# Designing a minibinder against a bacterial NlpC/P60 domain protein

The target, a bacterial NlpC/P60 domain-containing protein: MGGMLLIVMWCVTGAGCVPRTTRTPQRDALVEEIRRFKGTPYLYGGSTPKGTDCSGFTMTVLKRFGVKLPHSASKQFKMGRSVSRRNLKMGDLVFFRRGRKGSINHVGIYLWDGKMVHASSSRGVIVVKWEGNIYYEHRYAGARRIIDF

The starting binder, 64 residues long: VSGDEDGPGGEEEYIELFNKIMKARKAGDKKAFLKYFNKLKEKFPKADDLKELEKYKFQLFYLQ

Computed backbone of the complex, before any changes:
């Protein structure tokens, strides 16, 4: 029965410490599926750990959880429900425009602390801190929650 | 995104240049703006941001 559960203790000044669990079986499965793609090179039209593009990556990861997504970032942007920036949770899809006012051309999976995992055209599947980065903030189009992790 | 046809680090270089251009714009730093804008245009001549950045160049140099 393993000791795989990590309990994260949160302390709030003036309120004491509240133990919080940030891991669940479903979130662990999401991390495992994402890890299958770590270092996967970018390949336009791809959707496997041998090569993937941005929407192929999100499509394949969410397929493990019974979700069928189109292989298109712009079509994925129309699915699920809209999520405000302050309500972002692990597993939400985050979308970016081709420029400040362009069409949707990129998607990643939100993690935590302003980070996402995405298929970068130059580096493949990587984690980046997109919040506070001028380039990503300039292009940010919104977020969609397809499945609640 | 742009940079997919460049050698190693093309996308990363684009992002870095874009951020430097936007920081220079905010600071009113005409010299830094031109330096990084010209480099971005040279290396990424079909980038979608160029139209917007040309507008910022005009504003910075002619509409102060």
């Amino acid at each position: 029965m393993g000791g795989m559960l990590l309990i994260v203790m949160w302390c709030v000044t003036g309120a004491g410490c509240v133990p919080r669990t940030t891991r669940t079986p479903q979130r662990d499965a999401l991390v495992e599926e994402i890890r299958r793609f770590k270092g996967t090179p970018y390949l336009y039209g791809g959707s496997t750990p041998k090569g993937t593009d941005c929407s192929g990556f999100t499509m394949t990861v969410l397929k493990r959880f019974g979700v069928k997504l189109p292989h298109s970032a712009s079509k994925q942007f129309k699915m699920g429900r809209s999520v405000s920036r302050r309500n972002l949770k692990m597993g939400d899809l985050v979308f970016f425009r081709r420029g400040r006012k362009g069409s949707i051309n990129h998607v990643g999976i939100y993690l935590w602390d302003g980070k996402m995992v995405h298929a970068s055209s130059s580096r493949g599947v990587i984690v980046v801190k997109w919040e506070g980065n001028i380039y990503y903030e300039h292009r940010y189009a919104g977020a969609r929650r397809i499945i609640d992790f | 995104v742009s940079g997919d046809e460049d050698g190693p680090g093309g996308e990363e270089e684009y992002i870095e240049l874009f951020n430097k251009i936007m920081k220079a714009r905010k600071a009113g730093d005409k010299k830094a703006f031109l330096k990084y804008f010209n480099k971005l245009k040279e290396k990424f001549p079909k980038a979608d941001d160029l139209k917007e950045l040309e507008k910022y160049k005009f504003q910075l140099f002619y509409l102060q």

The site includes a helical stretch of the target carrying I134, Y135, Y136 and H138, with the arginines R98, R100, R123 and R139 around it. The binder's helix 1 lies against that stretch, while acidic side chains on helix 1, helix 3 and a loop pair with the arginines. Every structure and binding effect here comes from computer modelling, and none is measured.

## The two contacting helices

What happens when the starting binder, the current lead, takes E11L + K23G + E52R + Y56F? E11 brushes the target's S121 and S122, K23 rests on its I134, and Y56 grazes its R100 and H138. E52 forms a salt bridge with target R100 and a hydrogen bond with H138. The result is a large predicted loss, and no reliable pose emerges. Putting arginine opposite R100 may turn attraction into repulsion, and glycine may loosen helix 1, but the replacements cannot be judged separately.

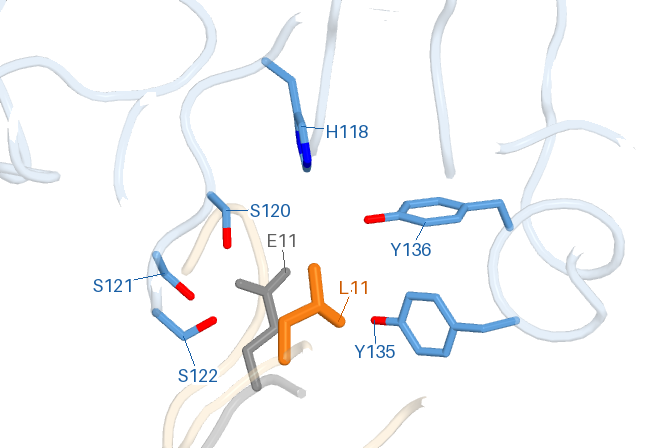
E11L near target S121, S122 and Y135, with the old side chain in gray, the new one in orange and target residues in blue. Only one of the repeated predictions is pictured each time, with dashes for its possible hydrogen bonds; the text goes by what most predictions agree on, which may be fewer bonds.

What about E12V + F18N + D48G? E12 and D48 form salt bridges with the target's R123 and R98, respectively, and F18 nestles against its I134, Y135 and H138. This design is expected to hurt binding badly, and it cannot be placed with confidence. Giving up both charge pairs and a broad aromatic surface probably leaves too little to hold it.

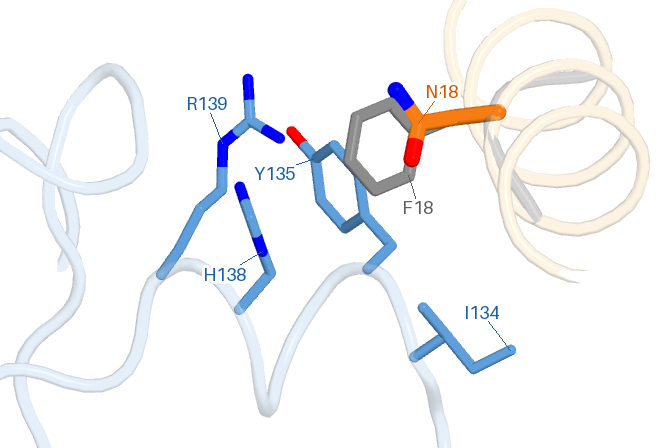
F18N beside target I134, Y135 and H138, with the variant laid onto the earlier design's pose.

## The N-terminal loop and the start of helix 1

How does S2N + E11Q + K51P + F58L fare? Of the old residues, only E11 reaches the target consistently, and then only lightly, at S121 and S122. Predicted binding is about unchanged, so the current lead stays. N2 now meets target H71 and Q11 settles against S122, while the backbone of binder G3 and D4 hydrogen-bonds to the target's H71, Y42 and D53. Evidently, extra contacts need not add up to a gain.

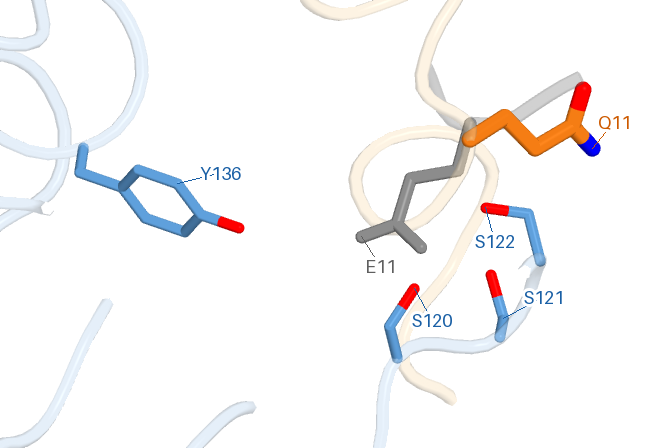
E11Q next to target S120, S121, S122 and Y136.

Does V1I + G10H change anything? V1 has no lasting partner, and G10 just skims target S122. Again no real change is predicted, and neither replacement is kept. I1 stays free, while H10 leans on target Y135 and hydrogen-bonds to it. Binder D6 also comes near the target's D53, and this meeting of negative charges may cancel any benefit.

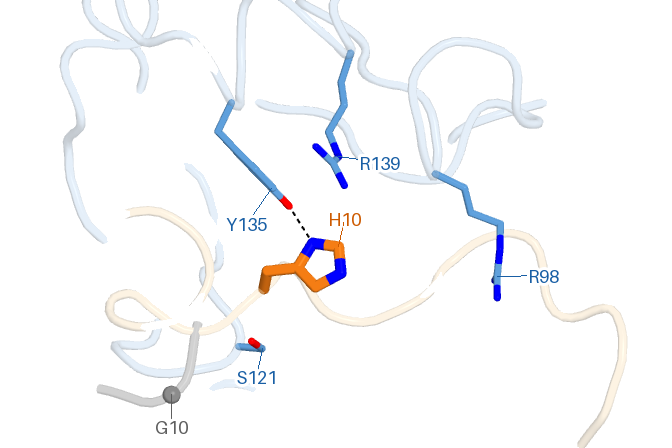
G10H among target R98, S121, Y135 and R139, with the old binder laid onto the new pose.

## The helical face and the surrounding arginines

Where does E11Q + I15Q + E52D take us? E11 is peripheral, I15 sits against the target's Y135 and Y136, and E52 holds its R100 and H138. A large loss is predicted. Q11 only brushes target S122, and Q15 keeps both tyrosines and adds a hydrogen bond to Y136. Binder Y56 comes to rest on target H138, but D52 scarcely reaches its partners. Aspartate may be too short there, and a polar side chain may suit the tyrosines less well than isoleucine.

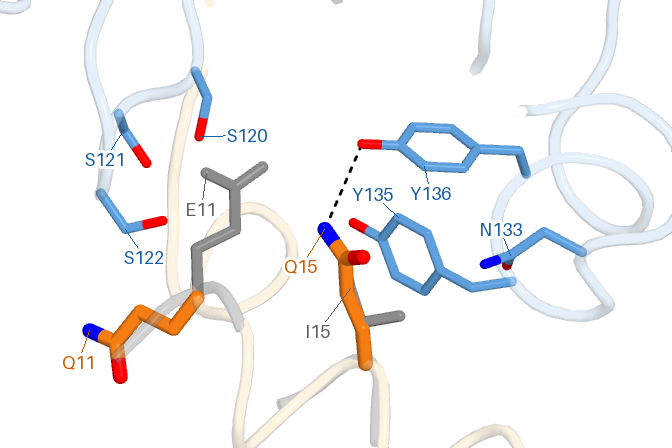
I15Q and E11Q beside target S121, S122, Y135 and Y136.

Now take N19D + D48N + K55E: what would you expect? N19 hydrogen-bonds to target N133 and the backbone of Y135, D48 pairs with target R98, and K55 sits near the similarly charged R100. These replacements are expected to hurt considerably. E55 removes the like-charge pairing but finds no partner, and N48 touches target R98 without a salt bridge. D19 merely lies against target I134, its hydrogen bonds gone. Asparagine can donate hydrogen bonds where aspartate cannot, which may be part of the cost.

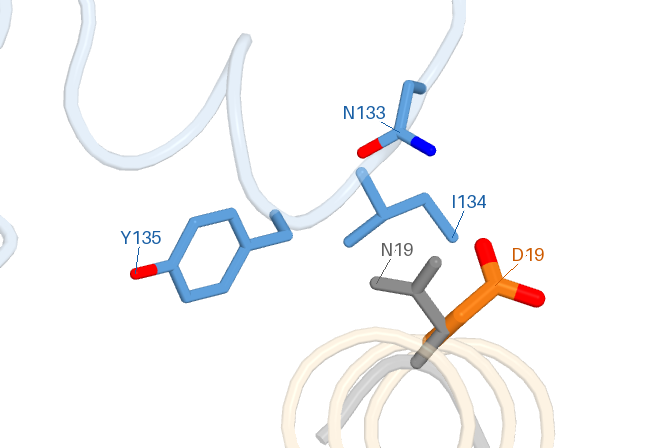
N19D beside target N133, I134 and Y135.

How about E12R + I15L + E52D? E12 pairs with target R123, I15 covers target Y135 and Y136, and E52 bridges to target R100. The predicted loss is large, with no dependable pose to inspect. R12 would face another arginine, and the shortened acid at 52 probably compounds the problem. Leucine's share is unknown.

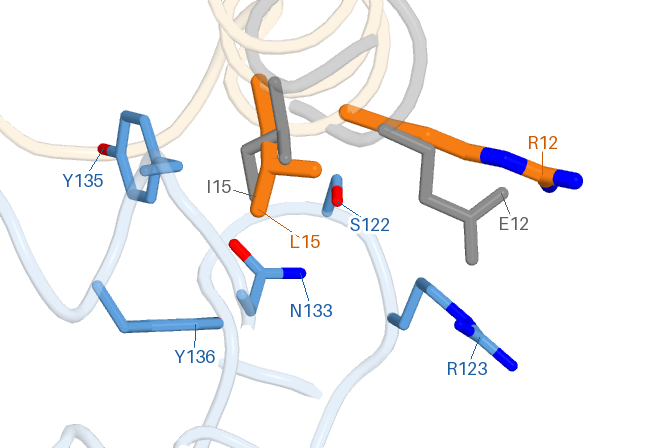
I15L and E12R near target R123, Y135 and Y136.

What does V1A + Y14F + F18W + Y56M do? V1 is free, Y14 lies on target Y135, F18 contacts the target's I134, Y135 and H138, and Y56 grazes its R100 and H138. Binding suffers a large predicted loss. F14 keeps its partner, M56 skims target H138, and binder E5 gains a hydrogen bond to target S72. W18, however, trades target I134 for R139, and binder E52 loses its salt bridge. The larger ring may shift how the helices sit.

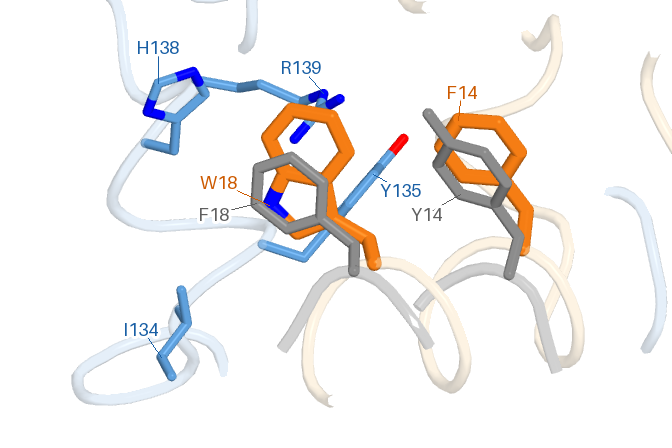
F18W and Y14F against target I134, Y135, H138 and R139.

What follows from the conservative pair D4E + M22L? D4 has no regular partner, and M22 rests on target I134. The pair is expected to hurt, plainly though less severely. E4 reaches target Y44, L22 still touches I134, and binder K55 moves away from target R100. These contacts do not explain the loss.

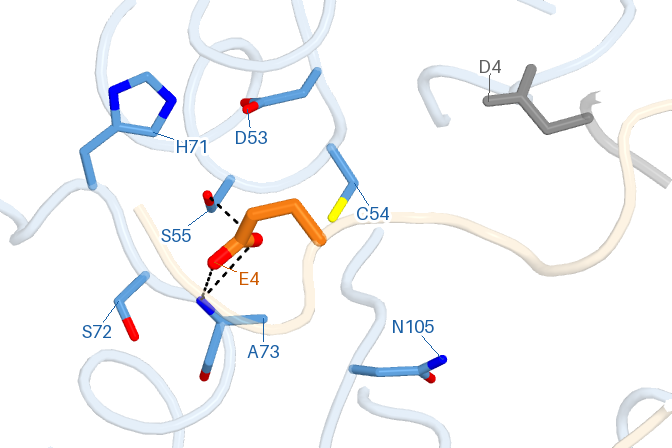
D4E near target D53, C54, S55 and H71, with the old binder laid onto the new pose.

And E11D + F18W + Y56D? E11 and Y56 touch the target only lightly, whereas F18 fits against its I134, Y135 and H138. Here too the predicted loss is large. D11 meets target S122, D56 loses contact, and W18 again exchanges target I134 for R139. The repeat suggests that tryptophan fits poorly, although position 56 changes in both designs as well.

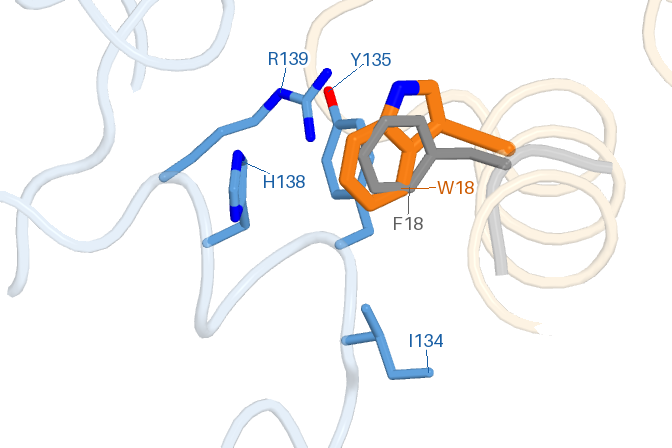
F18W beside target I134, Y135, H138 and R139.

What comes of D49Q + Y56H in helix 3? D49 forms a salt bridge with target R139, and Y56 lies at the edge of the target's R100 and H138. This design is expected to hurt a great deal. Q49 touches target G99 and hydrogen-bonds to R139, while H56 has no steady partner. A neutral hydrogen bond may be a poor substitute for the charge pair, though Y56 could matter more than its light contacts suggest.

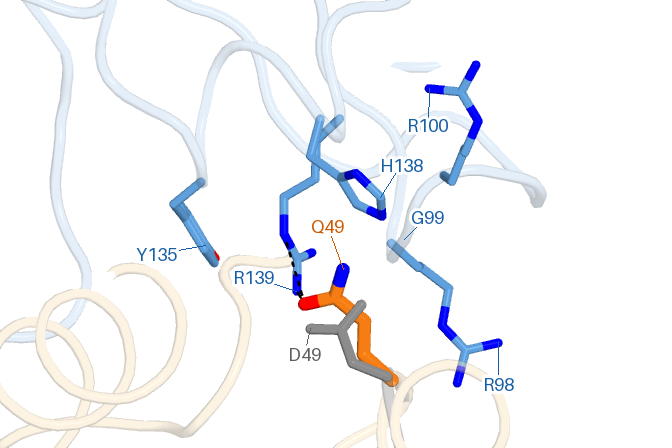
D49Q among target R98, G99, R100 and R139.

How does the binder respond to D4E + F18M? D4 makes no sustained contact, and F18 presents its ring to the target's I134, Y135 and H138. The predicted loss is large, and the pose becomes uncertain. Methionine is hydrophobic but lacks a flat ring, so shape may matter at 18. D4E has already appeared in a loss, however, and may contribute.

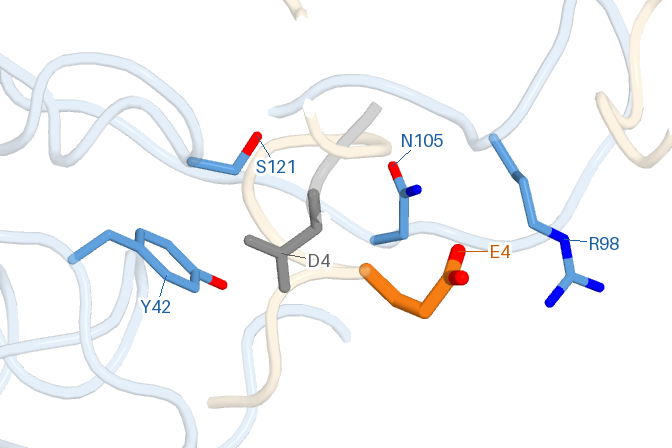
D4E near target Y42, R98, N105 and S121, with the variant laid onto the earlier design's pose.

What is the effect of E11L + M22N + D49Y + E52S? E11 skims the target's S121 and S122, M22 covers its I134, and D49 and E52 pair with its R139 and R100. We get another large predicted loss, without a trustworthy pose. Removing both acids from this part of helix 3, along with a hydrophobic contact on helix 1, probably weakens both helices' grip.

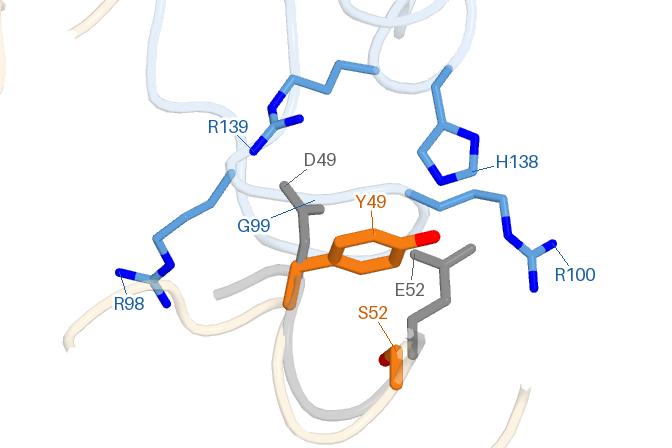
D49Y and E52S near target R100, H138 and R139, with the variant laid onto the earlier design's pose.

## The loops and the rim of the site

What should we expect from V1Y + E5R + E12D? V1 and E5 have no consistent partners, and E12 forms a salt bridge with target R123. This design brings a predicted gain and becomes the current lead, carrying all three replacements forward. D12 keeps the salt bridge despite its shorter reach. Y1 brushes target Y44, and R5 brushes Y44 and N105. Larger side chains or less negative charge may help the loop settle, but such faint contacts explain little.

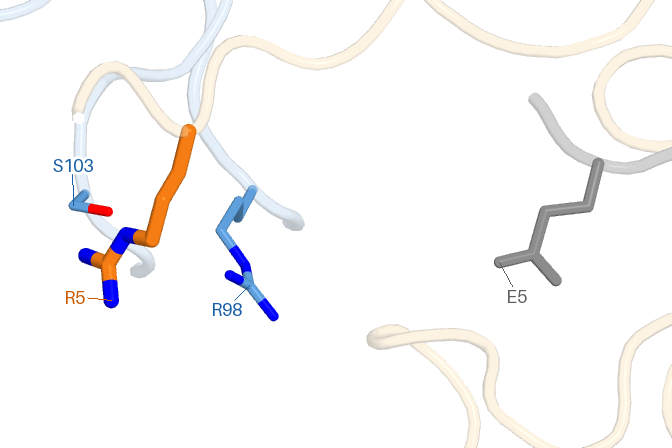
E5R near target R98 and S103, with the old binder laid onto the new pose.

How does S2P + G7E + E11Q + D48Y compare with that? In the current lead, S2 grazes the target's Y44, G7 its Y42 and N105, and E11 its S121 and S122, while D48 has a salt bridge with its R98. The combination is expected to help, and it takes over as the current lead. Y48 spreads across target R98, G99 and G102, so an aromatic ring may be able to stand in for the charge pair. Q11 rests on target S122, E7 has no steady partner, and P2 lightly touches target Y44 and H71. Binder Y1 now meets target G45 and makes backbone hydrogen bonds to Y44 and H71, perhaps because proline stiffens the neighbouring chain.

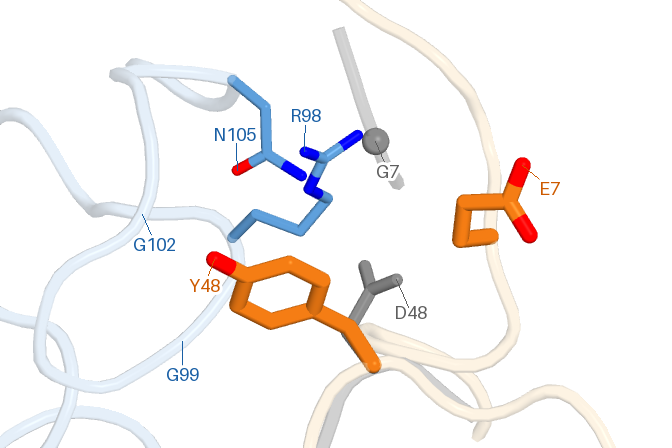
D48Y and G7E near target R98, G99, G102 and N105.

What does D6H + G10N do on that background? D6 lies against target Y42 and S121, and the backbone of G10 hydrogen-bonds to target Y135. A further gain is predicted, and both replacements are kept. H6 hydrogen-bonds to target H106, while N10 only skims S122. Binder E7 gains a salt bridge with target R139, and the backbones of P2 and G3 bond to the target's Y44 and R98. Binder Y48 lets go of target G99 and G102, and D4 leaves target S72. The gain may come from the whole loop finding a better seat.

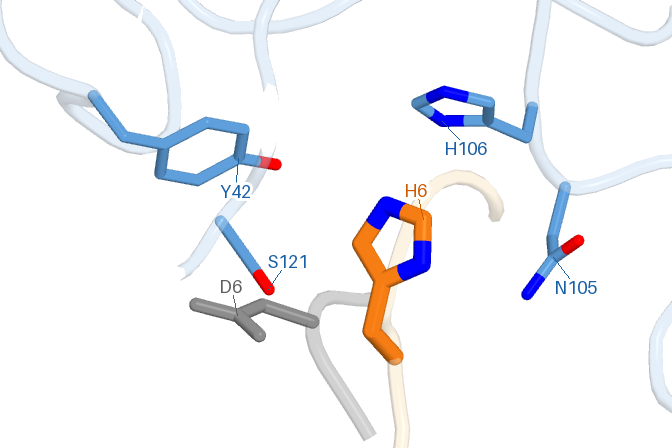
D6H among target Y42, N105, H106 and S121.

## The whole interface

The best design overall is this last one, V1Y + S2P + E5R + D6H + G7E + G10N + E11Q + E12D + D48Y, with a confidently modelled interface and a large predicted gain over the start.

Its sequence: YPGDRHEPGNQDEYIELFNKIMKARKAGDKKAFLKYFNKLKEKFPKAYDLKELEKYKFQLFYLQ

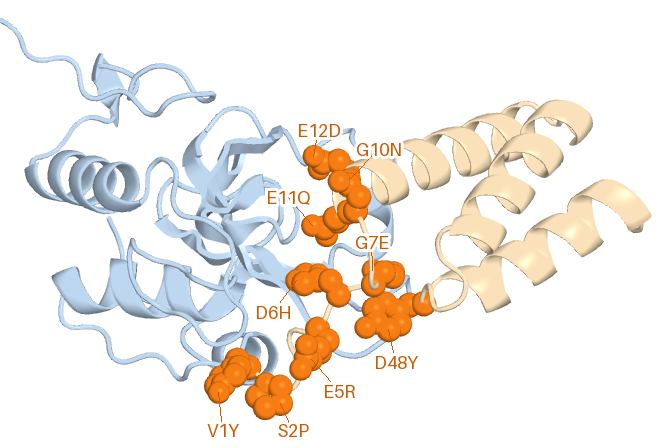
The whole final complex, with the target in pale blue, the binder in pale orange and side chains that differ from the start as orange spheres.

So what does this target want? Because replacements came in groups, the role of each position is an inference. The predictions favor keeping the binder's helix 1 face intact: Y14, I15, F18, M22 and K23 against the target's I134, Y135, Y136 and H138, with N19 supplying hydrogen bonds. They favor acids at binder positions 12, 49 and 52, facing target R123, R139 and R100. Aspartate serves at 12, whereas 52 seems to need glutamate's length. Opposite target R98, tyrosine works at 48.

The room for predicted improvement lies mainly in the binder's N-terminal region. There the predictions favor Y1 and P2 by target Y44, H6 by target H106, E7 by target R139 and a polar Q11 by target S121. They disfavor designs that put arginine at 12 or 52, remove the acid at 49, lengthen D4, or exchange F18 or Y56, even for side chains that look similar.